# Shaping a minibinder for a ribonuclease P protein

The target is the ribonuclease P protein component of a Bdellovibrionales bacterium.

Target sequence: MAHGNQSSGSRRDESLGPQRRIKRRQDFLRIQQGGRKARSRHLLLAMALPREAEQAESRLGITVTRKIDKRAARRNTFKRRIREHYRRLRSRLQQPTDIVVIALAGATELGFEELGRELKGVLRKAKLL

Starting 89-residue binder: MSEPVEVTLEDLLVIIEAIVEGLLADGNYRLPLSNGESVTVSLARIETESGPKAAVFFRGKGRSKEFEASAEMTEEELERKYQEFLASL

A model of the two together, with the target as the first chain:
């Protein structure tokens, strides 16, 4: 059966515009039960809750928005450096978990080694190492 | 016990963009208040007629306020929404 797709017929909440309502109360509760987060000075780490048994390994997402750095080459360099450090740390992670690393202000200005130290630190804060 | 991570409005703007783009899961955050309390912010990706957006919920002191944010939301717009919520407390 389709899992978590559309909820039938319950999108007629009138308190906000017709397309602005979060879909279901269940979705709102899920937001409140979302996975853990941790931060360092320049990084936000978000972890999804472990998915059902079909997840075999941690997946990595990396977000650095134009609001952090308008220069695409700089954003791409940040992503590559995070991937490189993450690759070195992957075998030490405690459990498969989807991880998103989000750059905060100043993150694209960090040197390679400092970025790695912050990434390792925030992973430890999240108890993934 | 485990509280949402504390962020600034600048951080929140970046997080909203990431949620709209499908690069970050729905989640909760905290915006600090000067009196040591905080406003809880819940964010969820939604599909609208004009494309994906984030539903933003501010909560504090028994009050709540909801609005939609696009990836193009400016810091000034977010600040205005936040100050409107604070004034309602």
């Amino acid at each position: 059966m389709a899992h978590g797709n559309q909820s039938s017929g319950s999108r007629r909440d009138e308190s906000l515009g017709p397309q602005r309502r979060i879909k279901r109360r269940q979705d709102f509760l899920r937001i409140q039960q979302g996975g853990r987060k941790a931060r360092s000075r320049h990084l936000l780490l978000a972890m999804a809750l472990p998915r059902e048994a079909e997840q075999a390994e941690s997946r990595l997402g990396i977000t650095v928005t134009r609001k952090i750095d308008k220069r695409a080459a700089r954003r791409n360099t940040f992503k590559r450096r995070i991937r490189e450090h993450y690759r070195r740390l992957r075998s030490r992670l405690q459990q498969p978990t989807d991880i998103v690393v989000i750059a905060l202000a100043g993150a694209t200005e960090l040197g390679f080694e400092e970025l790695g130290r912050e990434l390792k630190g925030v992973l430890r804060k999240a108890k993934l190492l | 016990m485990s509280e949402p991570v504390e962020v600034t409005l600048e951080d929140l703007l970046v997080i909203i963009e990431a949620i709209v783009e499908g690069l970050l899961a729905d989640g909760n955050y905290r915006l600090p208040l000067s009196n040591g309390e905080s406003v809880t912010v819940s964010l969820a990706r939604i599909e609208t007629e004009s494309g994906p957006k984030a539903a933003v919920f501010f909560r504090g002191k028994g009050r709540s306020k909801e609005f939609e944010a696009s990836a193009e939301m400016t810091e000034e717009e977010l600040e205005r929404k936040y100050q409107e919520f604070l004034a309602s407390l």

All structures and outcomes here are computed predictions, and none has been confirmed by experiment.

The binder's first helix lies across the target's strands and loops: I15 rests on target L44, V14 on target I68, and D11 and E17 form salt bridges with target R39 and K67. The binder's sheet meets the target helix bearing F28 and I31.

Each variant is compared with the reference, the best design so far. Residues are the binder's unless marked as the target's.

## 1. E10Y + D26E + N28R + F67Q

What follows from changing helix, loop and sheet together?

Result: Predicted binding is far weaker. No reliable pose emerges, so the packing of D26 and N28 on target I31 cannot be followed. R28 may suit this basic target poorly, but no change is isolated.

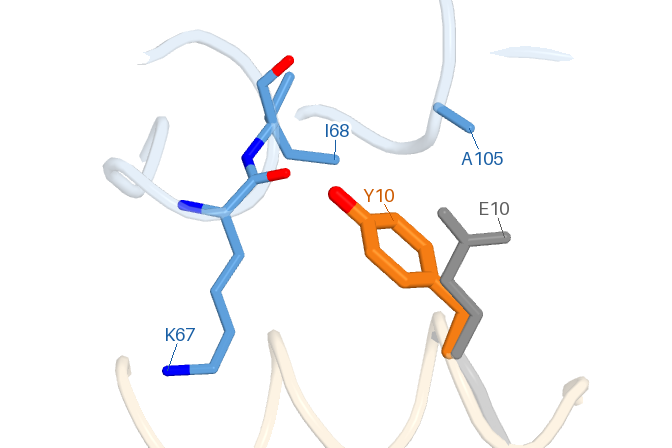
E10Y overlaid on the earlier pose near target K67, I68 and A105, with the old side chain gray, the new orange and the target blue. Only one of the repeated predictions is pictured each time, with dashes for its possible hydrogen bonds; the text goes by what most predictions agree on, which may be fewer bonds.

## 2. L13F + A18L + S42Q + R59K

How do larger helix residues fare alongside two strand changes?

Result: The calculation disfavors them. L18 and Q42 gain packing on target T63/I102 and F28 respectively, but K59 only grazes target F28. F13 loses leucine's contact with target K67, and the A71 backbone bond to that lysine disappears, perhaps outweighing the gains.

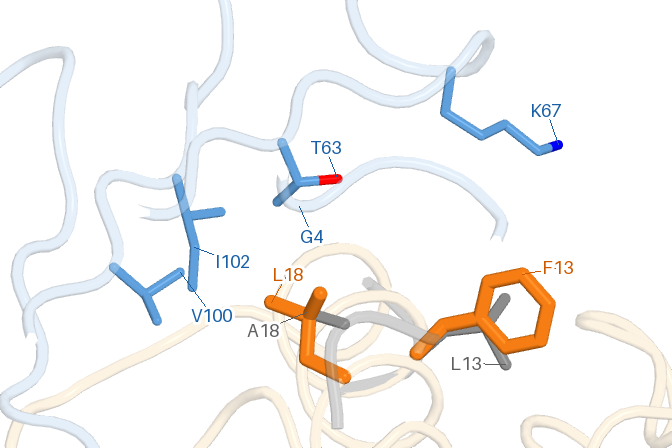
A18L and L13F with target T63, K67 and I102.

## 3. L13A + N28L

What about a smaller helix residue and a nonpolar strand residue?

Result: This variant is predicted to bind more tightly and becomes the reference. A13 trades packing for a backbone hydrogen bond to target K67, and M73 gains one too, plausibly because alanine leaves room. L28 keeps asparagine's contact with target I31, now with matching hydrophobic chemistry.

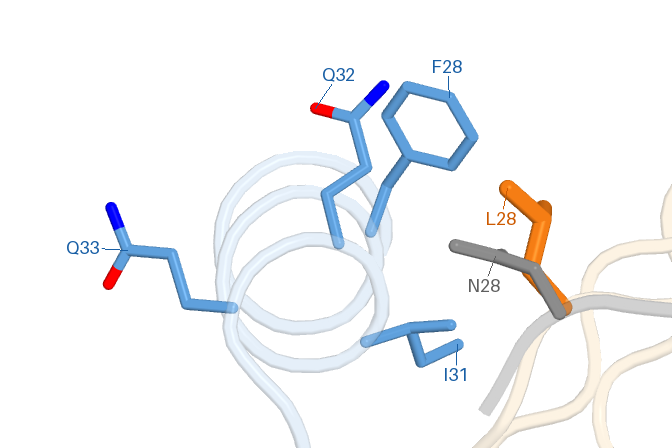
N28L beside target F28, I31 and Q32.

## 4. K53Q + F67Y

Do these changes in strands 3 and 4 matter?

Result: Predicted binding is essentially unchanged, and the reference stays. Neither position holds a steady target contact before or after, although the pose shifts and A44 reaches target I22.

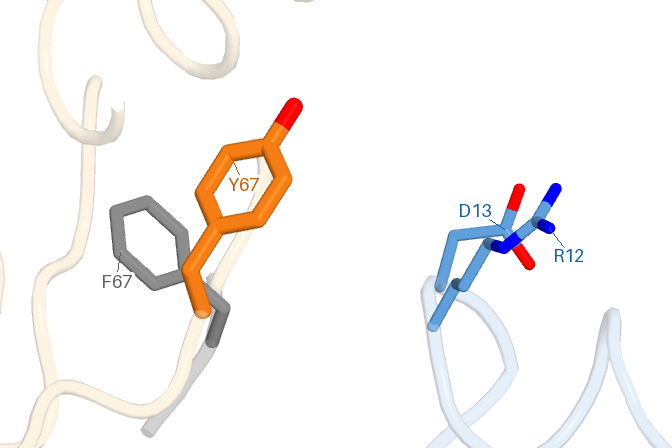
F67Y with target R12 and D13.

## 5. L23Q + F57M

What happens with a polar loop residue and a flexible strand residue?

Result: The predicted effect is positive, and both changes carry forward. In a shifted pose, M57 packs on target F28, whereas phenylalanine had no steady contact; flexibility may help it fit. Q23 still packs on target T63 but loses leucine's backbone bond there.

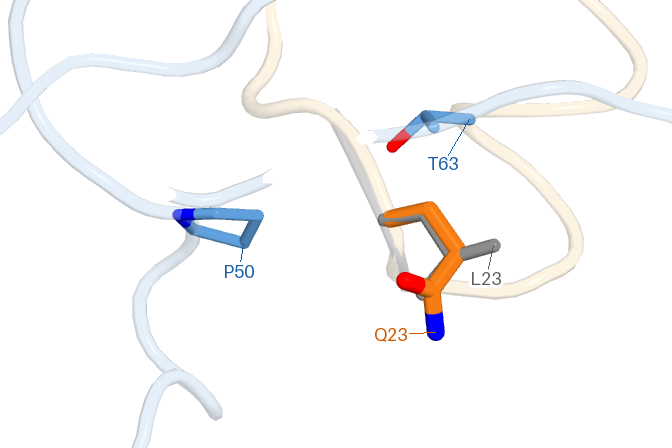
L23Q near target P50 and T63.

## 6. I15K + A71M

How does a helix lysine fare with a loop methionine?

Result: The pair is expected to reduce affinity sharply, with no dependable pose. I15 had packed on target L44, and A71 had bonded to target K67. Burying a charge against leucine is a likely cost.

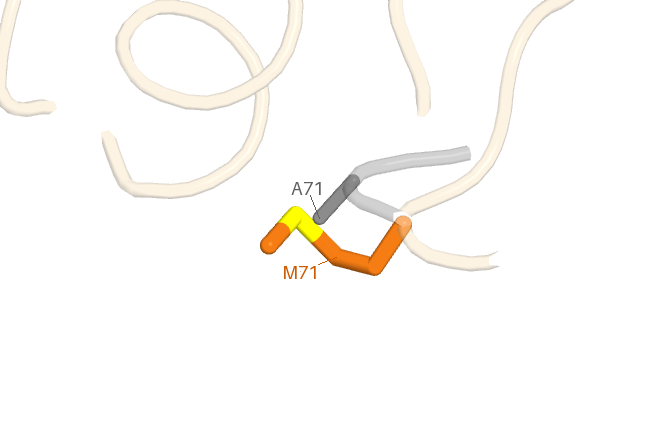
A71M overlaid on the earlier pose, with no target residue near enough to draw.

## 7. A13V + D26Y + M57L + E72Q

What do branched residues in helix and strand do when two loop acids also go?

Result: Predicted binding is much weaker. V13 loses the backbone bond to target K67, L57 leaves target F28, and Y26 trades a salt bridge with target R30 for packing on target I31. Position 72 stays marginal. Any of these losses could contribute.

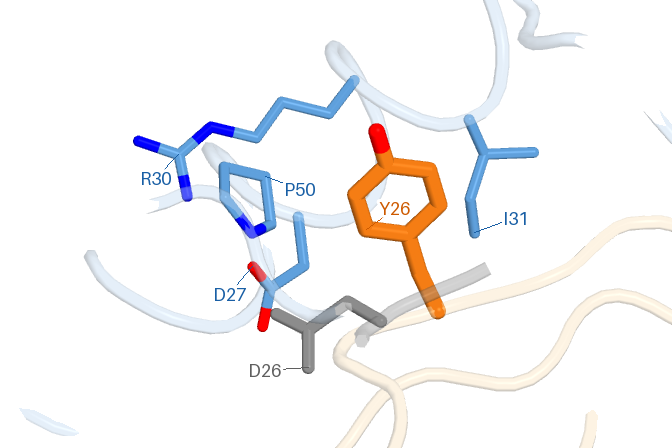
D26Y among target D27, R30 and I31.

## 8. Q23V + E68G

What comes of a loop valine and a strand glycine?

Result: The predicted effect is negative. The pose shifts, and V23 keeps target T63 while adding a backbone bond to target Q32. G68, however, loses the salt bridge to target R24, and glycine may also loosen the strand.

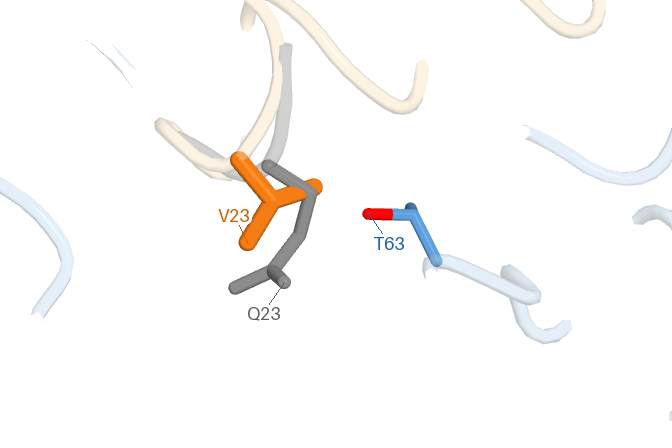
Q23V at target T63, with the old binder overlaid on the new pose.

## 9. L24E + E66D

How do a new loop acid and a shorter strand acid fare?

Result: The calculation is indifferent, so neither carries forward. E24 gives up packing on target I102. D66 keeps the salt bridge to target R24 and adds contacts with target H3 and F28. With further gains at Q23, D26 and Y29, the effects may cancel.

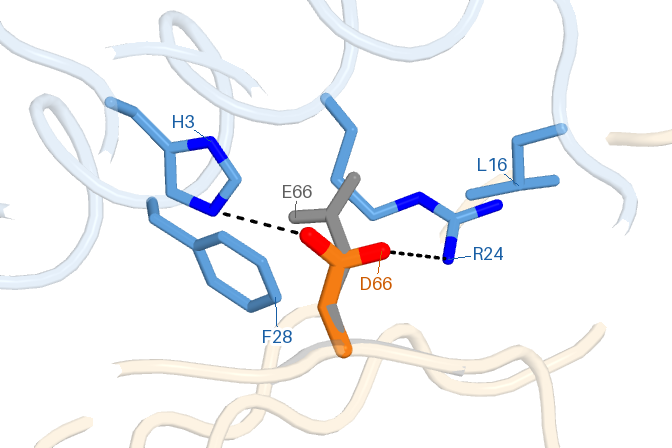
E66D near target H3, R24 and F28, with the old binder overlaid on the new pose.

## 10. E6D + E10R

What if a loop acid shortens and a helix charge reverses?

Result: Predicted affinity holds level, and the reference stands. Position 6 keeps its backbone bond to target R39, and position 10 still packs on target A105; neither contact needs glutamate. As the pose shifts, E17 gains bonds to the backbone of target R66 and K67, while V5 leaves target R39.

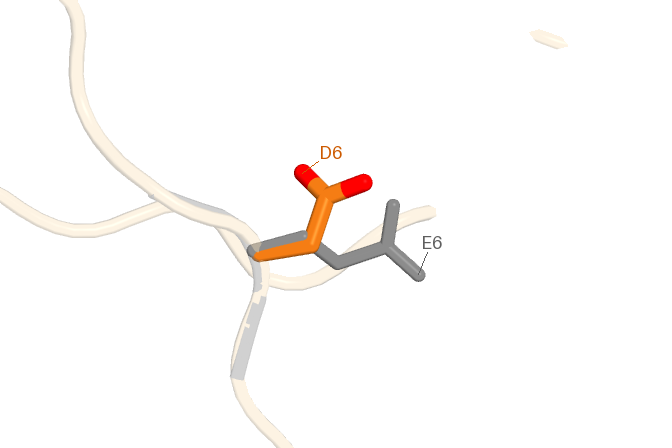
E6D with the old binder overlaid on the new pose and no target residue near enough to draw.

## 11. E6R + E17I

What if loop and helix each give up an acid?

Result: The calculation strongly disfavors this. R6 loses the backbone bond to target R39, possibly through repulsion. I17 still packs but cannot hydrogen-bond to target T65 as glutamate did. The backbone bonds from A13, A71 and M73 to target K67 vanish, suggesting E17 helps position that lysine.

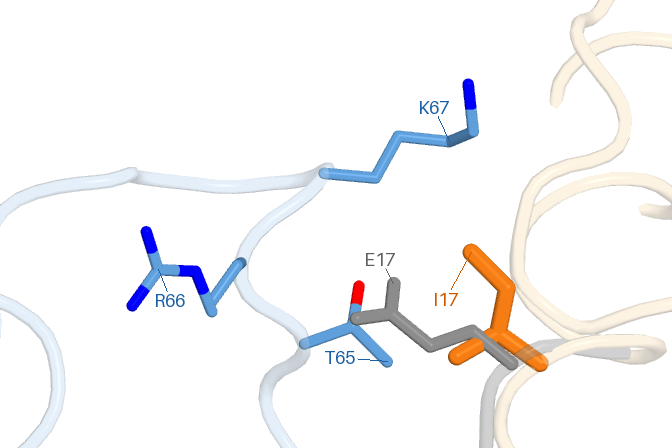
E17I beside target T65, R66 and K67.

## 12. Q23R + L28I

How does a loop arginine fare with a β-branched strand residue?

Result: This variant is predicted to bind more weakly. R23 keeps target T63 but brings positive charge near target K79, a probable penalty. I28 packs on target I31 and Q32, where L28 now makes only glancing contact.

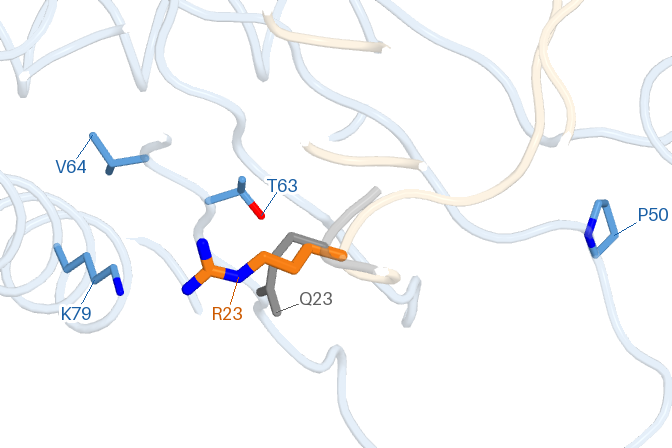
Q23R near target T63 and K79.

## 13. I15T + L28Y

What about a helix threonine and a strand tyrosine?

Result: Predicted binding is far weaker. Smaller and more polar than isoleucine, T15 scarcely reaches target L44, and E10 leaves target A105. Y28 packs on target I31 and Q32, and L24 on target V100, apparently without making up the loss.

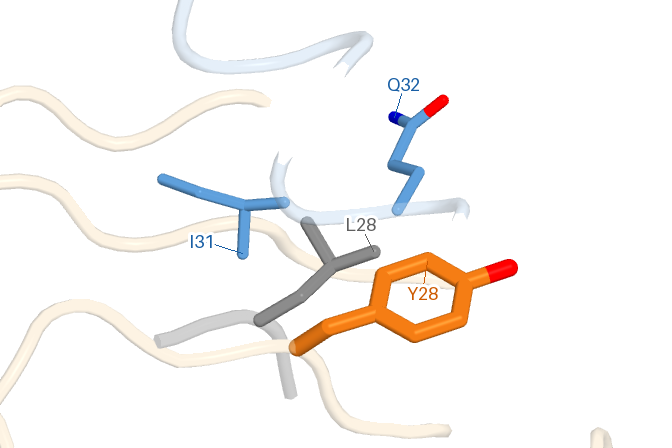
L28Y against target I31 and Q32.

## 14. V14H + E17Y + G27V + L28W

What does extra bulk in helix 1 and strand 1 bring?

Result: The predicted effect is strongly negative, and no trustworthy pose remains. V14 had packed on target I68, and E17 had bonded to target T65. Crowding is plausible, but the cause cannot be assigned.

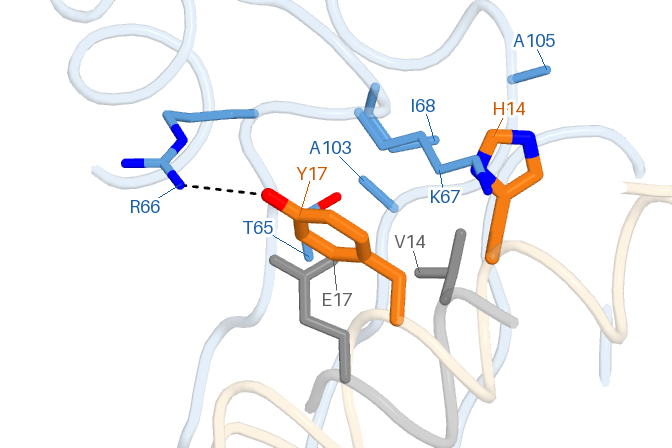
E17Y and V14H near target T65, K67 and I68.

## 15. Y29D + E66Y

What if two strands swap aromatic and acidic character?

Result: A large reduction in affinity is expected. In a shifted pose, D29 replaces packing on target K37 with a backbone bond and meets target I31 and Q32. Y66 loses the salt bridge to target R24. Since aspartate was tolerated at 66, its charge probably matters.

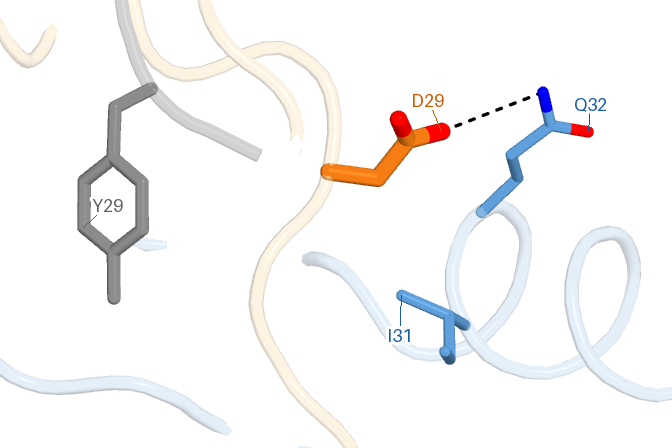
Y29D near target I31 and Q32, with the old binder overlaid on the new pose.

## 16. D11R + E72T

How do a helix charge reversal and a loop threonine fare?

Result: The calculation disfavors them heavily and finds no convincing pose. E72 only brushed target K67, whereas D11 paired with target R39 and packed on target L104. Arginine facing arginine is the likelier problem.

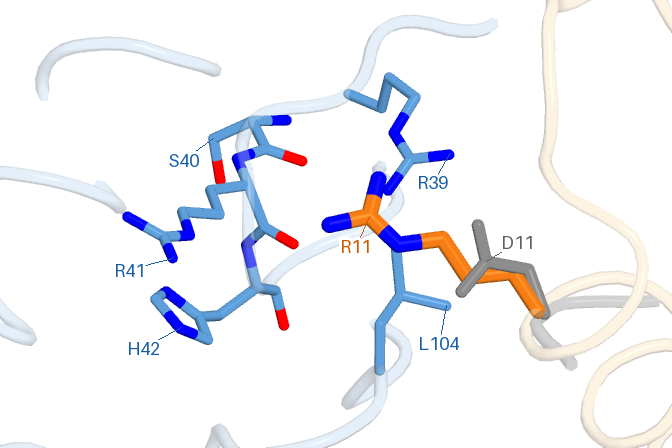
D11R overlaid on the earlier pose near target R39, R41 and L104.

## 17. I15F + A25P + A44L + E68D

What do larger nonpolar residues in helix, loop and strand do alongside a shorter strand acid?

Result: Predicted binding is stronger, making this the reference. F15 extends from target L44 to target I102 and L104, P25 newly packs on target V100, and L44 adds target F28 to its contact with target D27. D68 keeps the salt bridge to target R24. Broader hydrophobic coverage probably outweighs the packing lost by E10 and D11, though the credit is shared.

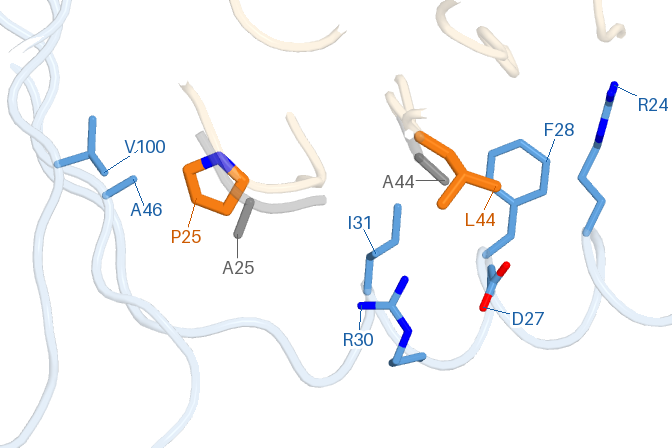
A44L and A25P with target D27, F28 and V100.

## 18. A71L + M73F

What happens when two loop residues grow?

Result: Predicted binding is weaker. Both lose their backbone bonds to target K67, as does A13. The larger side chains may push the loop out of position.

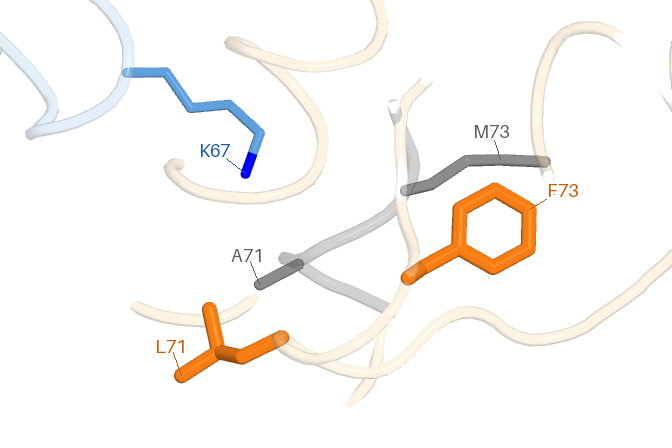
M73F and A71L beside target K67.

## What this target wants

The best design is variant 17, combining L13A + I15F + L23Q + A25P + N28L + A44L + M57 in place of F57 + E68D. It is predicted to bind far more tightly than the start, with a confidently modelled interface.

Final sequence: MSEPVEVTLEDLAVFIEAIVEGQLPDGLYRLPLSNGESVTVSLLRIETESGPKAAVMFRGKGRSKEFDASAEMTEEELERKYQEFLASL

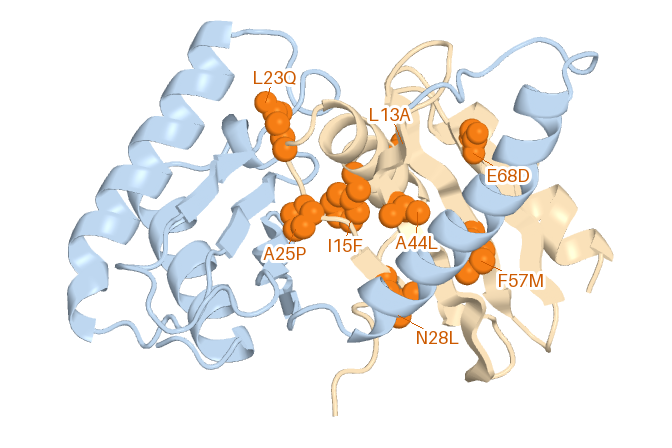
The final complex, with the target pale blue, the binder pale orange and changed side chains as orange spheres.

Because changes came in groups, lessons about single positions remain inferences. The predictions favor hydrophobic coverage: a large nonpolar residue at 15 over target L44, I102 and L104, V14 on target I68, P25 on target V100, and L44 and M57 on target F28.

Around this they favor acids: D11 for target R39, E17 for target T65 and K67, D26 for target R30, and positions 66 and 68 for target R24. Keeping A13, A71 and M73 appears to preserve the backbone bonds to target K67.

They disfavor variants with polar residues at 15, added bulk at 13, 71 or 73, or arginine at 6, 11 or 23, near the target's own positive charges. Positions 10 and 53 appear more forgiving.